# Mutating a nanobody against Picovirinae early protein GP17

The target is early protein GP17 from Picovirinae.

Target sequence: MNNYQLTIKEVLYIIKTSRNYGKKSSAKLHTITVKELITDVLNLKYTIDIILTELNSVDRVKMNNYMLAILEAVEYIEDTQEIISSLSNKDTSAKGLSKLPKPRLVEIFLRLENLMYRIEDILEVTNND

Starting nanobody, numbered sequentially along the chain: EVQLAESGGGLVEPGGSLRLSCAASGRPVSKIASGWGRQAPGKQRELVATISTKGRIMYVDSVKGRFTISRDNAKNTVYLQMNSLKPEDTAVYYCNAVYLSSDDRYRSSWGQGTQVTVSS

Here is the predicted structure of the unmutated complex.
């Protein structure tokens, strides 16, 4: 198994074992507390930081069939992190998030949740035989 | 669905130039990540140049400085300009795309290929 296949397998494992995997949360967001929401945002942010580190660890000197998907996933992550940074006034720590109004936290959470889905979807194109 | 059609391959002497075209249909090239791969006889297909959805470009070292990837939104086409061609560039060249389809799922497409032969 080459370096790209190992990285993709590791990232997909991280996604599929995450707390909120496979759940649609939009109805739950009407009842969620700010405390729960901050916890969920921090967990997603941490998971995505790990995923980005794994995807960036791939040797890019030799490009194979999987590299285009990995690069697209990295681009999607970086774009979302830029949006989240703007929405959080450049402070995504627990302290920074606690200063935000609930609607802003909901938007950040939904963007992070969608990002997890998108990373999985992009990387699964590599499973075509 | 994105469909890709390559053209522009041929026989060229070492040091020569060729321009490959990859005509895309189904989505604007400004909304797809694209690349050019090549496959020499008995070898695995490898990407040599990519352009991301946002236009970020990467090359493998063996072609950097000689090959240029670009796209033309008006013609919905991805190009590979190949200069200073060497015999080791001989391969079938394939266009590749990774994109978000209308059914909200990422997809991958490859063209059928165009032969490039660099020989004296």
């Amino acid at each position: 198994m080459n370096n790209y296949q190992l990285t993709i397998k590791e990232v997909l494992y991280i996604i599929k074992t995450s707390r909120n995997y496979g759940k649609k949360s939009s109805a739950k967001l009407h009842t969620i507390t700010v405390k729960e929401l901050i916890t969920d945002v921090l967990n997603l942010k941490y998971t995505i930081d790990i995923i980005l580190t794994e995807l960036n660890s791939v040797d890019r000197v030799k490009m194979n069939n999987y590299m285009l998907a990995i690069l697209e996933a990295v681009e999607y992550i970086e774009d979302t992190q830029e949006i989240i940074s703007s929405l959080s006034n450049k402070d995504t720590s627990a302290k920074g998030l606690s200063k935000l109004p609930k609607p802003r936290l909901v938007e950040i959470f939904l963007r992070l949740e969608n990002l997890m889905y998108r990373i999985e979807d992009i990387l699964e194109v590599t499973n075509n035989d | 669905e994105v469909q890709l059609a390559e053209s522009g391959g041929g026989l060229v002497e070492p040091g020569g130039s060729l321009r490959l075209s990859c005509a895309a249909s189904g989505r604007p090239v400004s909304k797809i990540a694209s690349g050019w791969g090549r496959q020499a006889p008995g070898k695995q297909r490898e990407l040599v140049a990519t352009i991301s959805t946002k236009g970020r470009i990467m090359y493998v070292d063996s072609v950097k400085g000689r090959f240029t990837i670009s796209r033309d939104n008006a013609k919905n086409t991805v190009y590979l300009q190949m200069n200073s061609l060497k015999p080791e560039d001989t391969a079938v060249y394939y266009c590749n795309a990774v994109y978000l389809s209308s059914d909200d799922r990422y997809r991958s497409s490859w063209g059928q290929g165009t032969q490039v032969t660099v020989s004296s």

All structures and effects described here come from computation, and none was measured in an experiment.

## Leu100 to Ile

Changing Leu100 to Ile in the nanobody's CDR3 makes predicted binding weaker than for the starting design, our baseline. Leucine rests against the target's Arg118, whereas isoleucine only grazes it. Branching closer to the backbone probably leaves isoleucine less able to reach that surface.

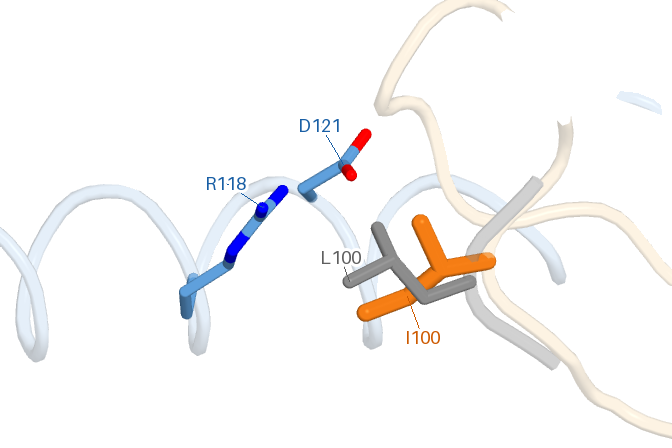
Leu100 to Ile near Arg118 and Asp121, with the old side chain in gray, the new one in orange and target residues in blue. The close-ups each come from a single predicted structure, whose polar contacts are dashed; the discussion ignores those that don't recur across predictions.

## Thr53 to Tyr, Asp104 to Thr and Ser108 to Met

This design combines Thr53 to Tyr in CDR2 with Asp104 to Thr and Ser108 to Met in CDR3, and it ranks worse. Tyr53 gives up threonine's hydrogen bond to the target's Glu72. Thr104 keeps a backbone hydrogen bond to the target's Arg118 but loses the salt bridge, along with a backbone bond to Tyr117. Met108 touches the target's Val125, as serine did. The lost polar contacts are a plausible cause, though no single mutation can be blamed.

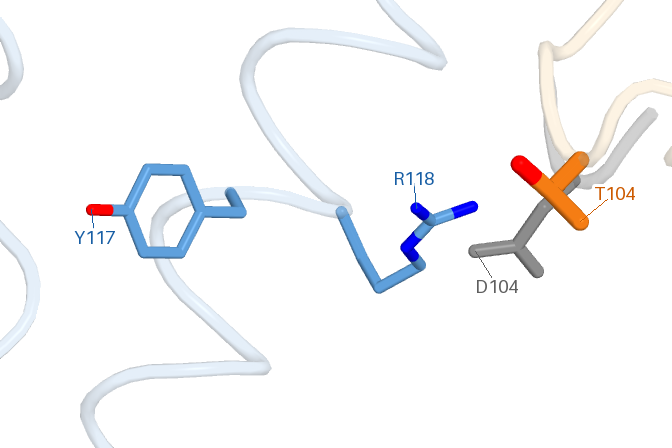
Asp104 to Thr beside the target's Tyr117 and Arg118.

## Ser52 to Tyr

With Ser52 to Tyr in CDR2, the nanobody is expected to be a much weaker binder. The small serine hydrogen-bonds to the target's Glu75, while the tyrosine variant cannot be placed reliably on the target. There may be too little room for a ring so near the helix.

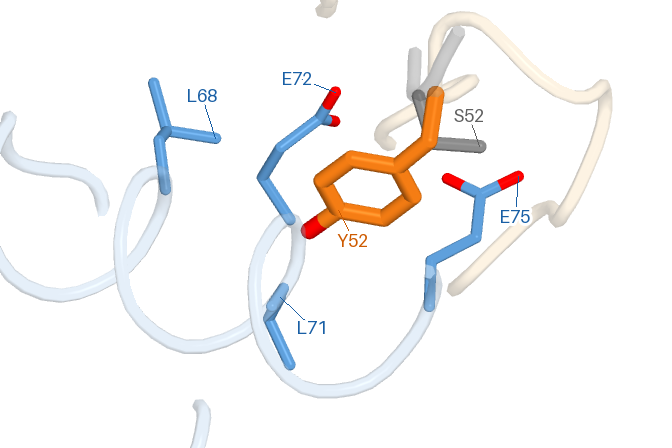
Ser52 to Tyr among the target's Leu68, Leu71, Glu72 and Glu75.

## Ala33 to Lys, Leu100 to Trp and Tyr106 to Leu

Ala33 to Lys in CDR1, together with Leu100 to Trp and Tyr106 to Leu in CDR3, ranks far worse. In the baseline, Ala33 meets the target's Leu68, Leu100 meets Arg118, and Tyr106 lies against Glu72, Arg118, Asp121 and Ile122. The variant has no dependable binding arrangement, so the damage cannot be traced to one change.

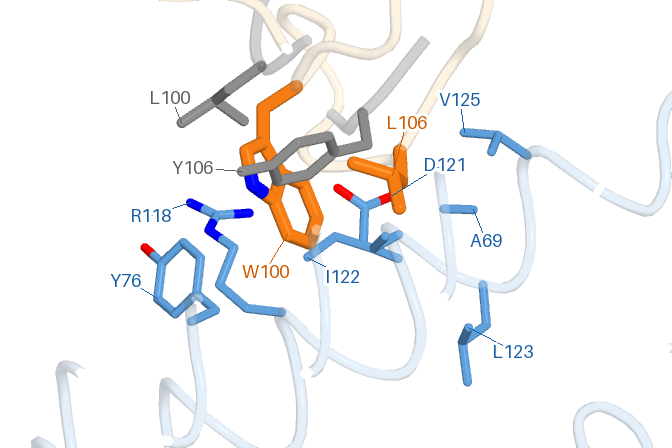
Tyr106 to Leu and Leu100 to Trp, overlaid on the baseline pose near the target's Tyr76, Arg118, Asp121 and Ile122.

## Arg105 to Asp

The modelled interaction gets much weaker when Arg105 in CDR3 becomes Asp. Arginine forms a salt bridge with the target's Asp121, and no convincing complex emerges after the swap. Reversing the charge likely turns an attraction into a repulsion.

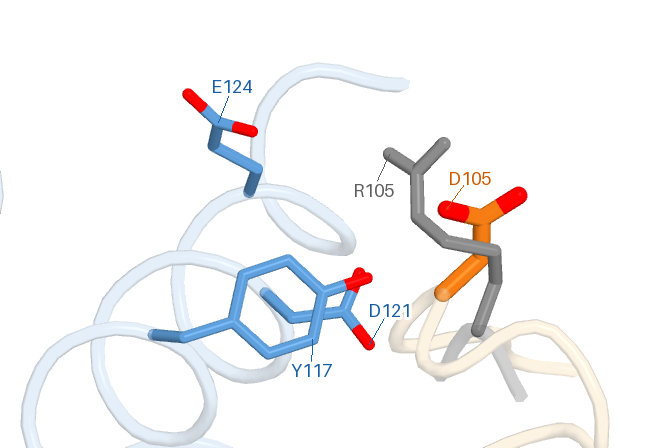
Arg105 to Asp, overlaid on the baseline pose beside the target's Tyr117, Asp121 and Glu124.

## Thr53 to Pro, Val98 to Arg and Tyr106 to Arg

Predicted binding is weaker with Thr53 to Pro, Val98 to Arg and Tyr106 to Arg. Proline cannot supply threonine's hydrogen bond to the target's Glu72. Both new CDR3 arginines form salt bridges with that glutamate, and Arg106 also reaches the target's Asp129. However, the nanobody shifts, and framework residue Leu47 loses its backbone hydrogen bond to the target's Met63. The new charge pairs apparently do not make up for what is disturbed.

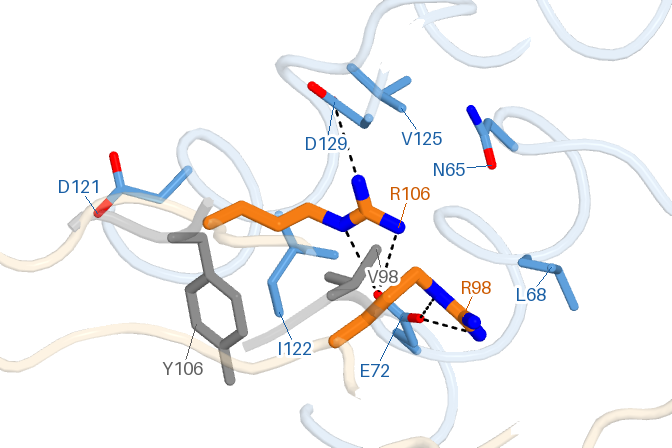
Tyr106 to Arg and Val98 to Arg near the target's Leu68, Glu72, Ile122 and Asp129.

## Thr53 to Tyr, Leu100 to Phe and Arg107 to Ser

Combining Thr53 to Tyr, Leu100 to Phe and Arg107 to Ser leaves predicted binding about the same. In a shifted pose, Tyr53 lies along the target's Glu75 and Tyr76 and hydrogen-bonds to Asp79. Phe100 extends leucine's contact with the target's Arg118 to Tyr76 and Ile122, while Ser107 drops a marginal contact with Val125. The nanobody's Ala33 and Leu47 lose contacts, perhaps cancelling the gains. The baseline stays.

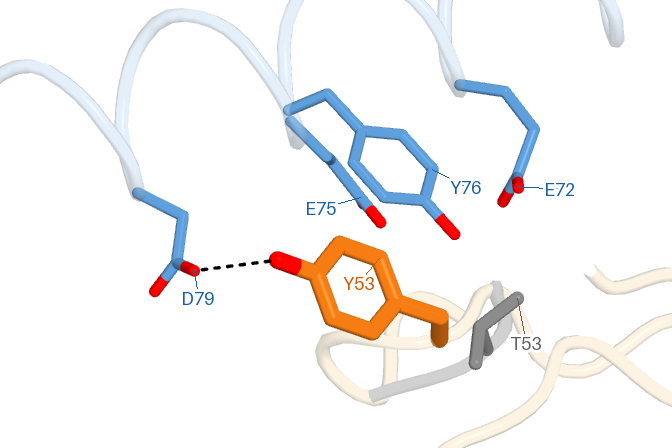
Thr53 to Tyr beside the target's Glu72, Glu75, Tyr76 and Asp79.

## Asn96 to Trp

The Asn96 to Trp design ranks far worse. Asparagine, at the start of CDR3, sits against the target's Leu68. Tryptophan might seem a natural partner for leucine, but the resulting pose is too uncertain to interpret. Its bulk probably does not fit here.

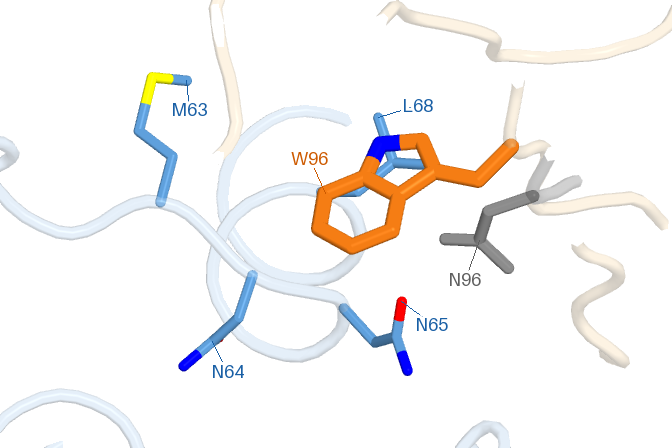
Asn96 to Trp near the target's Met63, Asn64, Asn65 and Leu68.

## Val98 to Arg

On its own, Val98 to Arg makes the modelled interaction much weaker. Arginine keeps valine's contact with the target's Leu68 and adds a hydrogen bond to Asn65 and a salt bridge to Asp129. Meanwhile, the nanobody loses Ala33's contact with Leu68, Leu47's backbone bond to Met63 and Thr53's bond to Glu72. In this setting, accommodating the long side chain may cost more than it brings.

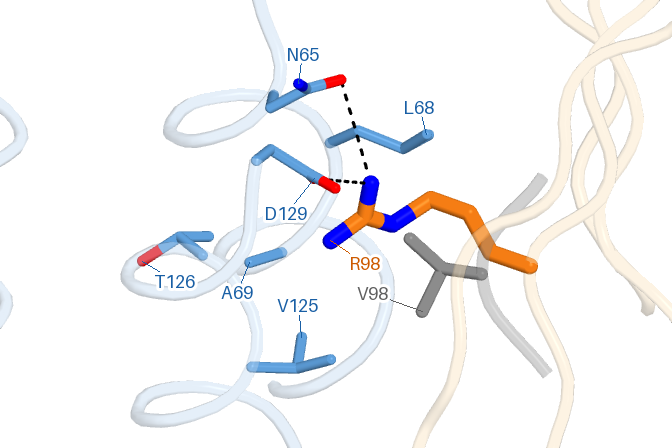
Val98 to Arg near the target's Asn65, Leu68 and Asp129.

## Gly35 to Ser, Tyr106 to Leu and Arg107 to Gln

A design carrying Gly35 to Ser, Tyr106 to Leu and Arg107 to Gln is expected to be a far weaker binder. It adopts a different pose altogether. Ser35 in CDR1 meets the target's Tyr21, where glycine had skimmed Leu68, and Leu106 lands on the target's Leu12 and Tyr13. Gln107 finds no lasting partner. These contacts look more like a symptom of losing the original site than a useful alternative.

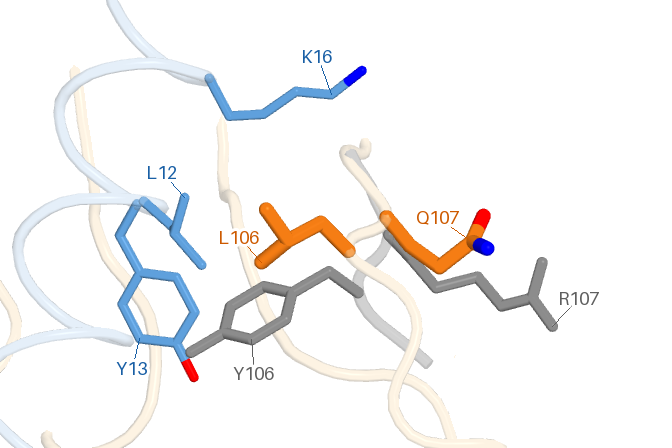
Tyr106 to Leu and Arg107 to Gln near the target's Leu12, Tyr13 and Lys16, with the old binder overlaid on the new pose.

## Ser52 to Asn

Ser52 to Asn gives much weaker predicted binding. Asparagine still hydrogen-bonds to the target's Glu75, but its CDR2 neighbours Thr53 and Lys54 lose their hydrogen bonds to Glu72 and Glu75, respectively. Together with the tyrosine result, this suggests that even modest extra bulk at position 52 unsettles the loop.

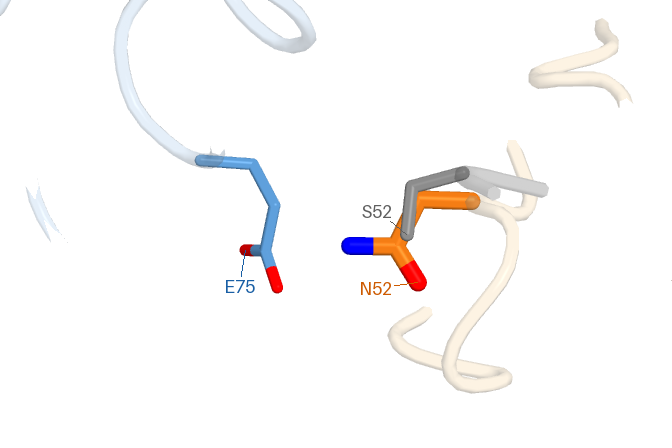
Ser52 to Asn beside the target's Glu75.

## Tyr59 to Leu, Leu100 to Phe and Arg107 to Ile

With Tyr59 to Leu in CDR2, plus Leu100 to Phe and Arg107 to Ile, the design ranks far worse. Phe100 again spreads across the target's Tyr76, Arg118 and Ile122, while positions 59 and 107 have little contact before or after. Elsewhere, the nanobody's Ala33, Leu47 and Met58 lose interactions with Leu68, Met63 and Leu71. The mutated residues' own contacts do not explain so large a drop.

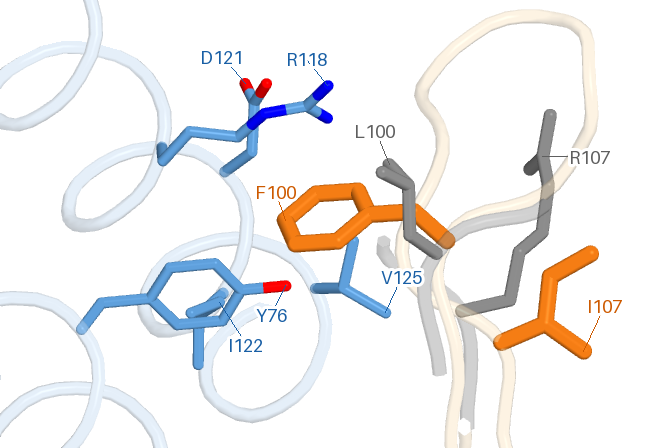
Leu100 to Phe and Arg107 to Ile near the target's Tyr76, Arg118, Ile122 and Val125.

## Thr53 to Arg

The modelled interaction gets stronger with Thr53 to Arg. Where threonine hydrogen-bonded to the target's Glu72, arginine forms salt bridges with Glu72 and Asp79 and makes a backbone hydrogen bond to Glu75. The nanobody's Lys54 also gains a salt bridge to Glu78. A long, positive side chain seems well suited to this acidic helix face, even though Leu47's backbone bond to the target's Met63 is lost. This design becomes the baseline.

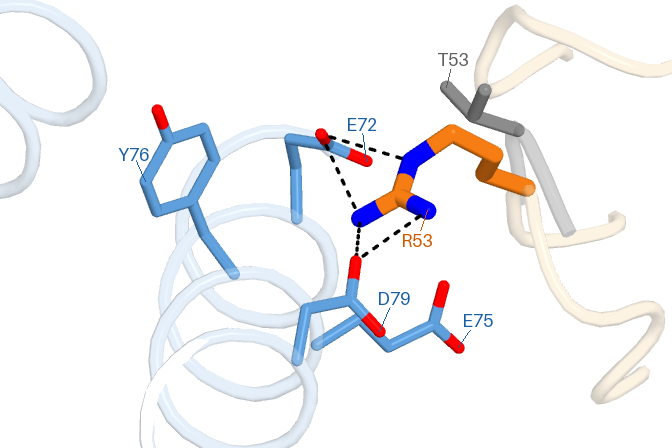
Thr53 to Arg beside the target's Glu72, Glu75, Tyr76 and Asp79.

## Lys54 to Arg, Val98 to Arg and Ser108 to Arg

Adding Lys54 to Arg, Val98 to Arg and Ser108 to Arg yields a design that is expected to be a stronger binder. Arg54 keeps lysine's salt bridges to the target's Glu78 and Asp79 and extends to Glu82. Arg108 lies against the target's Val125 and pairs with Asp129, both of which serine hardly reached. Arg98 simply preserves the contact with Leu68, and Arg53 trades the target's Glu72 for Tyr76.

The new salt bridges may account for the gain, but the mutations are not separated. Arg98 ranked far worse alone in the starting design, so it could be merely tolerated here. All three carry forward into the new baseline.

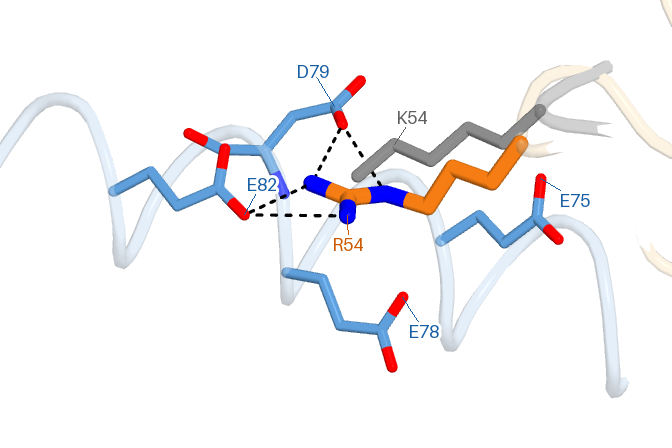
Lys54 to Arg beside the target's Glu75, Glu78, Asp79 and Glu82.

## Tyr106 to Phe

Tyr106 to Phe ranks about the same as the baseline. Removing the hydroxyl ends the hydrogen bond to the target's Glu72, but the ring still rests on Glu72 and Ile122 and now meets Tyr76. The backbone bond to Asp121 survives, although the nanobody's Arg108 loses its salt bridge. The hydroxyl appears dispensable, but with no predicted gain, tyrosine stays.

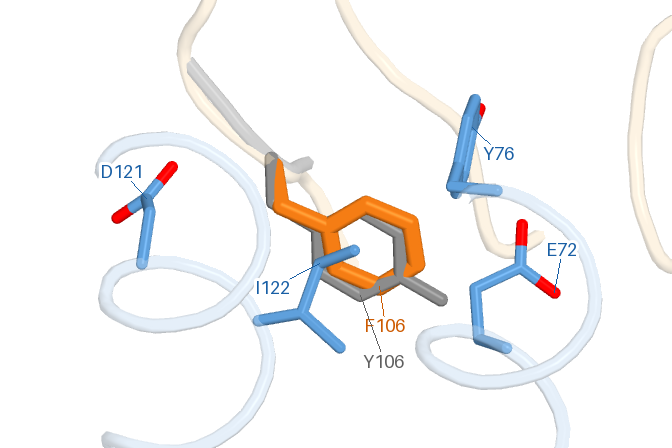
Tyr106 to Phe among the target's Glu72, Tyr76, Asp121 and Ile122.

## Ser52 to Ala, Arg105 to Tyr and Tyr106 to Leu

Predicted binding is far weaker after Ser52 to Ala, Arg105 to Tyr and Tyr106 to Leu. These remove the hydroxyl that bonds to the target's Glu75, the charge that pairs with Asp121 and the ring that covers Ile122. No trustworthy pose remains, and any of the losses could be responsible.

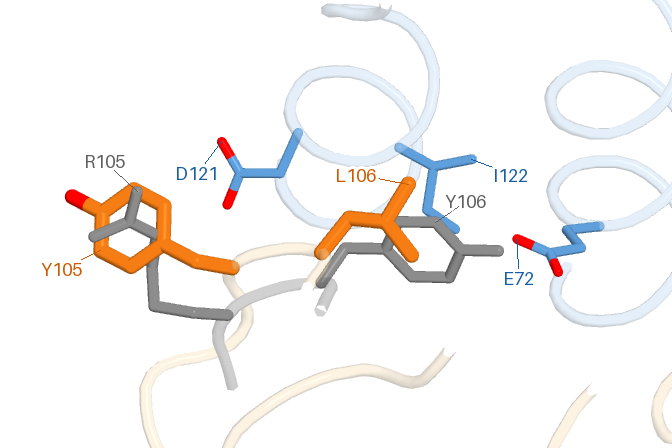
Tyr106 to Leu and Arg105 to Tyr near the target's Glu72, Asp121 and Ile122.

## Arg53 to Ser

Arg53 to Ser makes the modelled interaction much weaker. Serine hydrogen-bonds to the target's Glu75, but arginine's salt bridge to Asp79 and contact with Tyr76 disappear. The nanobody's Asp104 also loses its salt bridge to Arg118, while Arg98 gains one to Glu72. The result supports the idea that reach and positive charge matter at position 53.

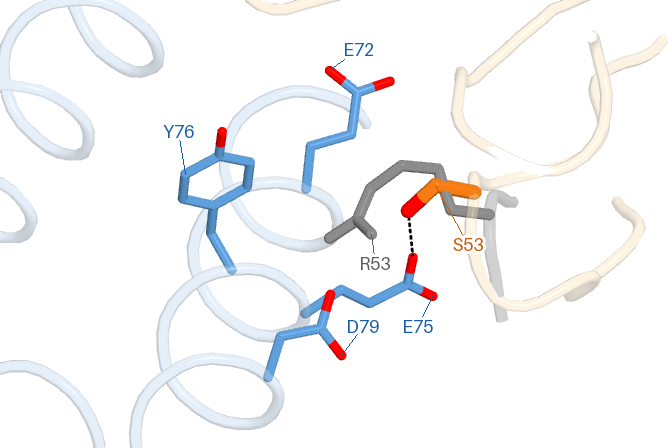
Arg53 to Ser beside the target's Glu72, Glu75, Tyr76 and Asp79.

## Met58 to Ile

Predicted binding is essentially unchanged by Met58 to Ile in CDR2. Isoleucine keeps the contacts with the target's Met63 and Met67 but lets go of Val61, and the nanobody's Arg53 regains its salt bridge to Glu72. Either hydrophobic side chain seems to serve this nonpolar patch, and the baseline keeps methionine.

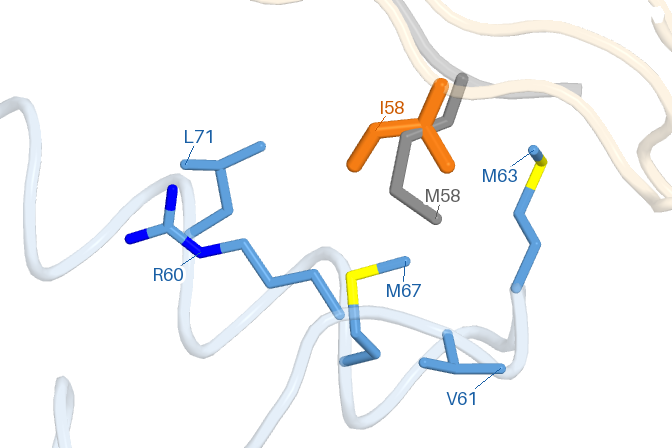
Met58 to Ile near the target's Val61, Met63, Met67 and Leu71.

## What GP17 wants from a binder

The best design carries Thr53 to Arg, Lys54 to Arg, Val98 to Arg and Ser108 to Arg. It ranks far better than the start, and its interface is predicted with confidence.

Final sequence: EVQLAESGGGLVEPGGSLRLSCAASGRPVSKIASGWGRQAPGKQRELVATISRRGRIMYVDSVKGRFTISRDNAKNTVYLQMNSLKPEDTAVYYCNARYLSSDDRYRRSWGQGTQVTVSS

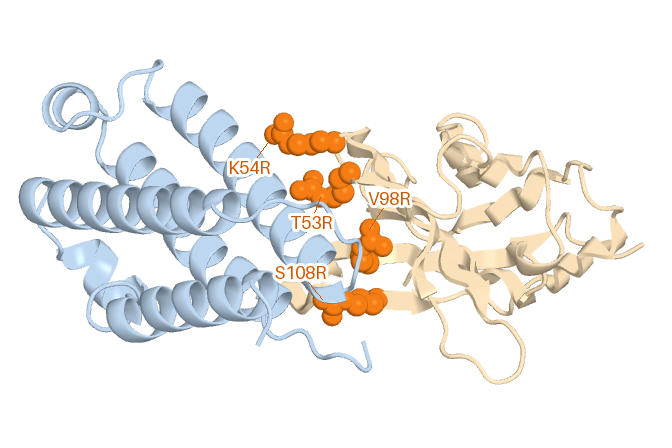
The final complex, with the target in pale blue, the binder in pale orange and the side chains that differ from the start as orange spheres.

Above all, the predictions favor long, positive side chains in CDR2, facing the target's acidic Glu75, Glu78, Asp79 and Glu82. Arg53 has the clearest individual support, with Arg54 and Arg56 pairing alongside it. Next door, position 52 does best as a small serine bonded to Glu75.

In CDR3, they favor matched charges: Arg105 with the target's Asp121, Asp104 with Arg118 and, less certainly, Arg108 with Asp129. Leucine is preferred to isoleucine at position 100. Tyrosine and phenylalanine both suit position 106, and every design without a ring there ranks worse, though always with other mutations present. The target's nonpolar Met63, Met67 and Leu68 are covered by the nanobody's Leu47, Thr50, Met58, Val60 and Arg98, with isoleucine an acceptable alternative at 58.

The predictions argue against enlarging Ser52, putting tryptophan at 96, reversing the charge at 105 or shortening Arg53 to serine. They also warn against adding arginine indiscriminately: as position 98 shows, a new salt bridge can accompany weaker predicted binding when established contacts are lost.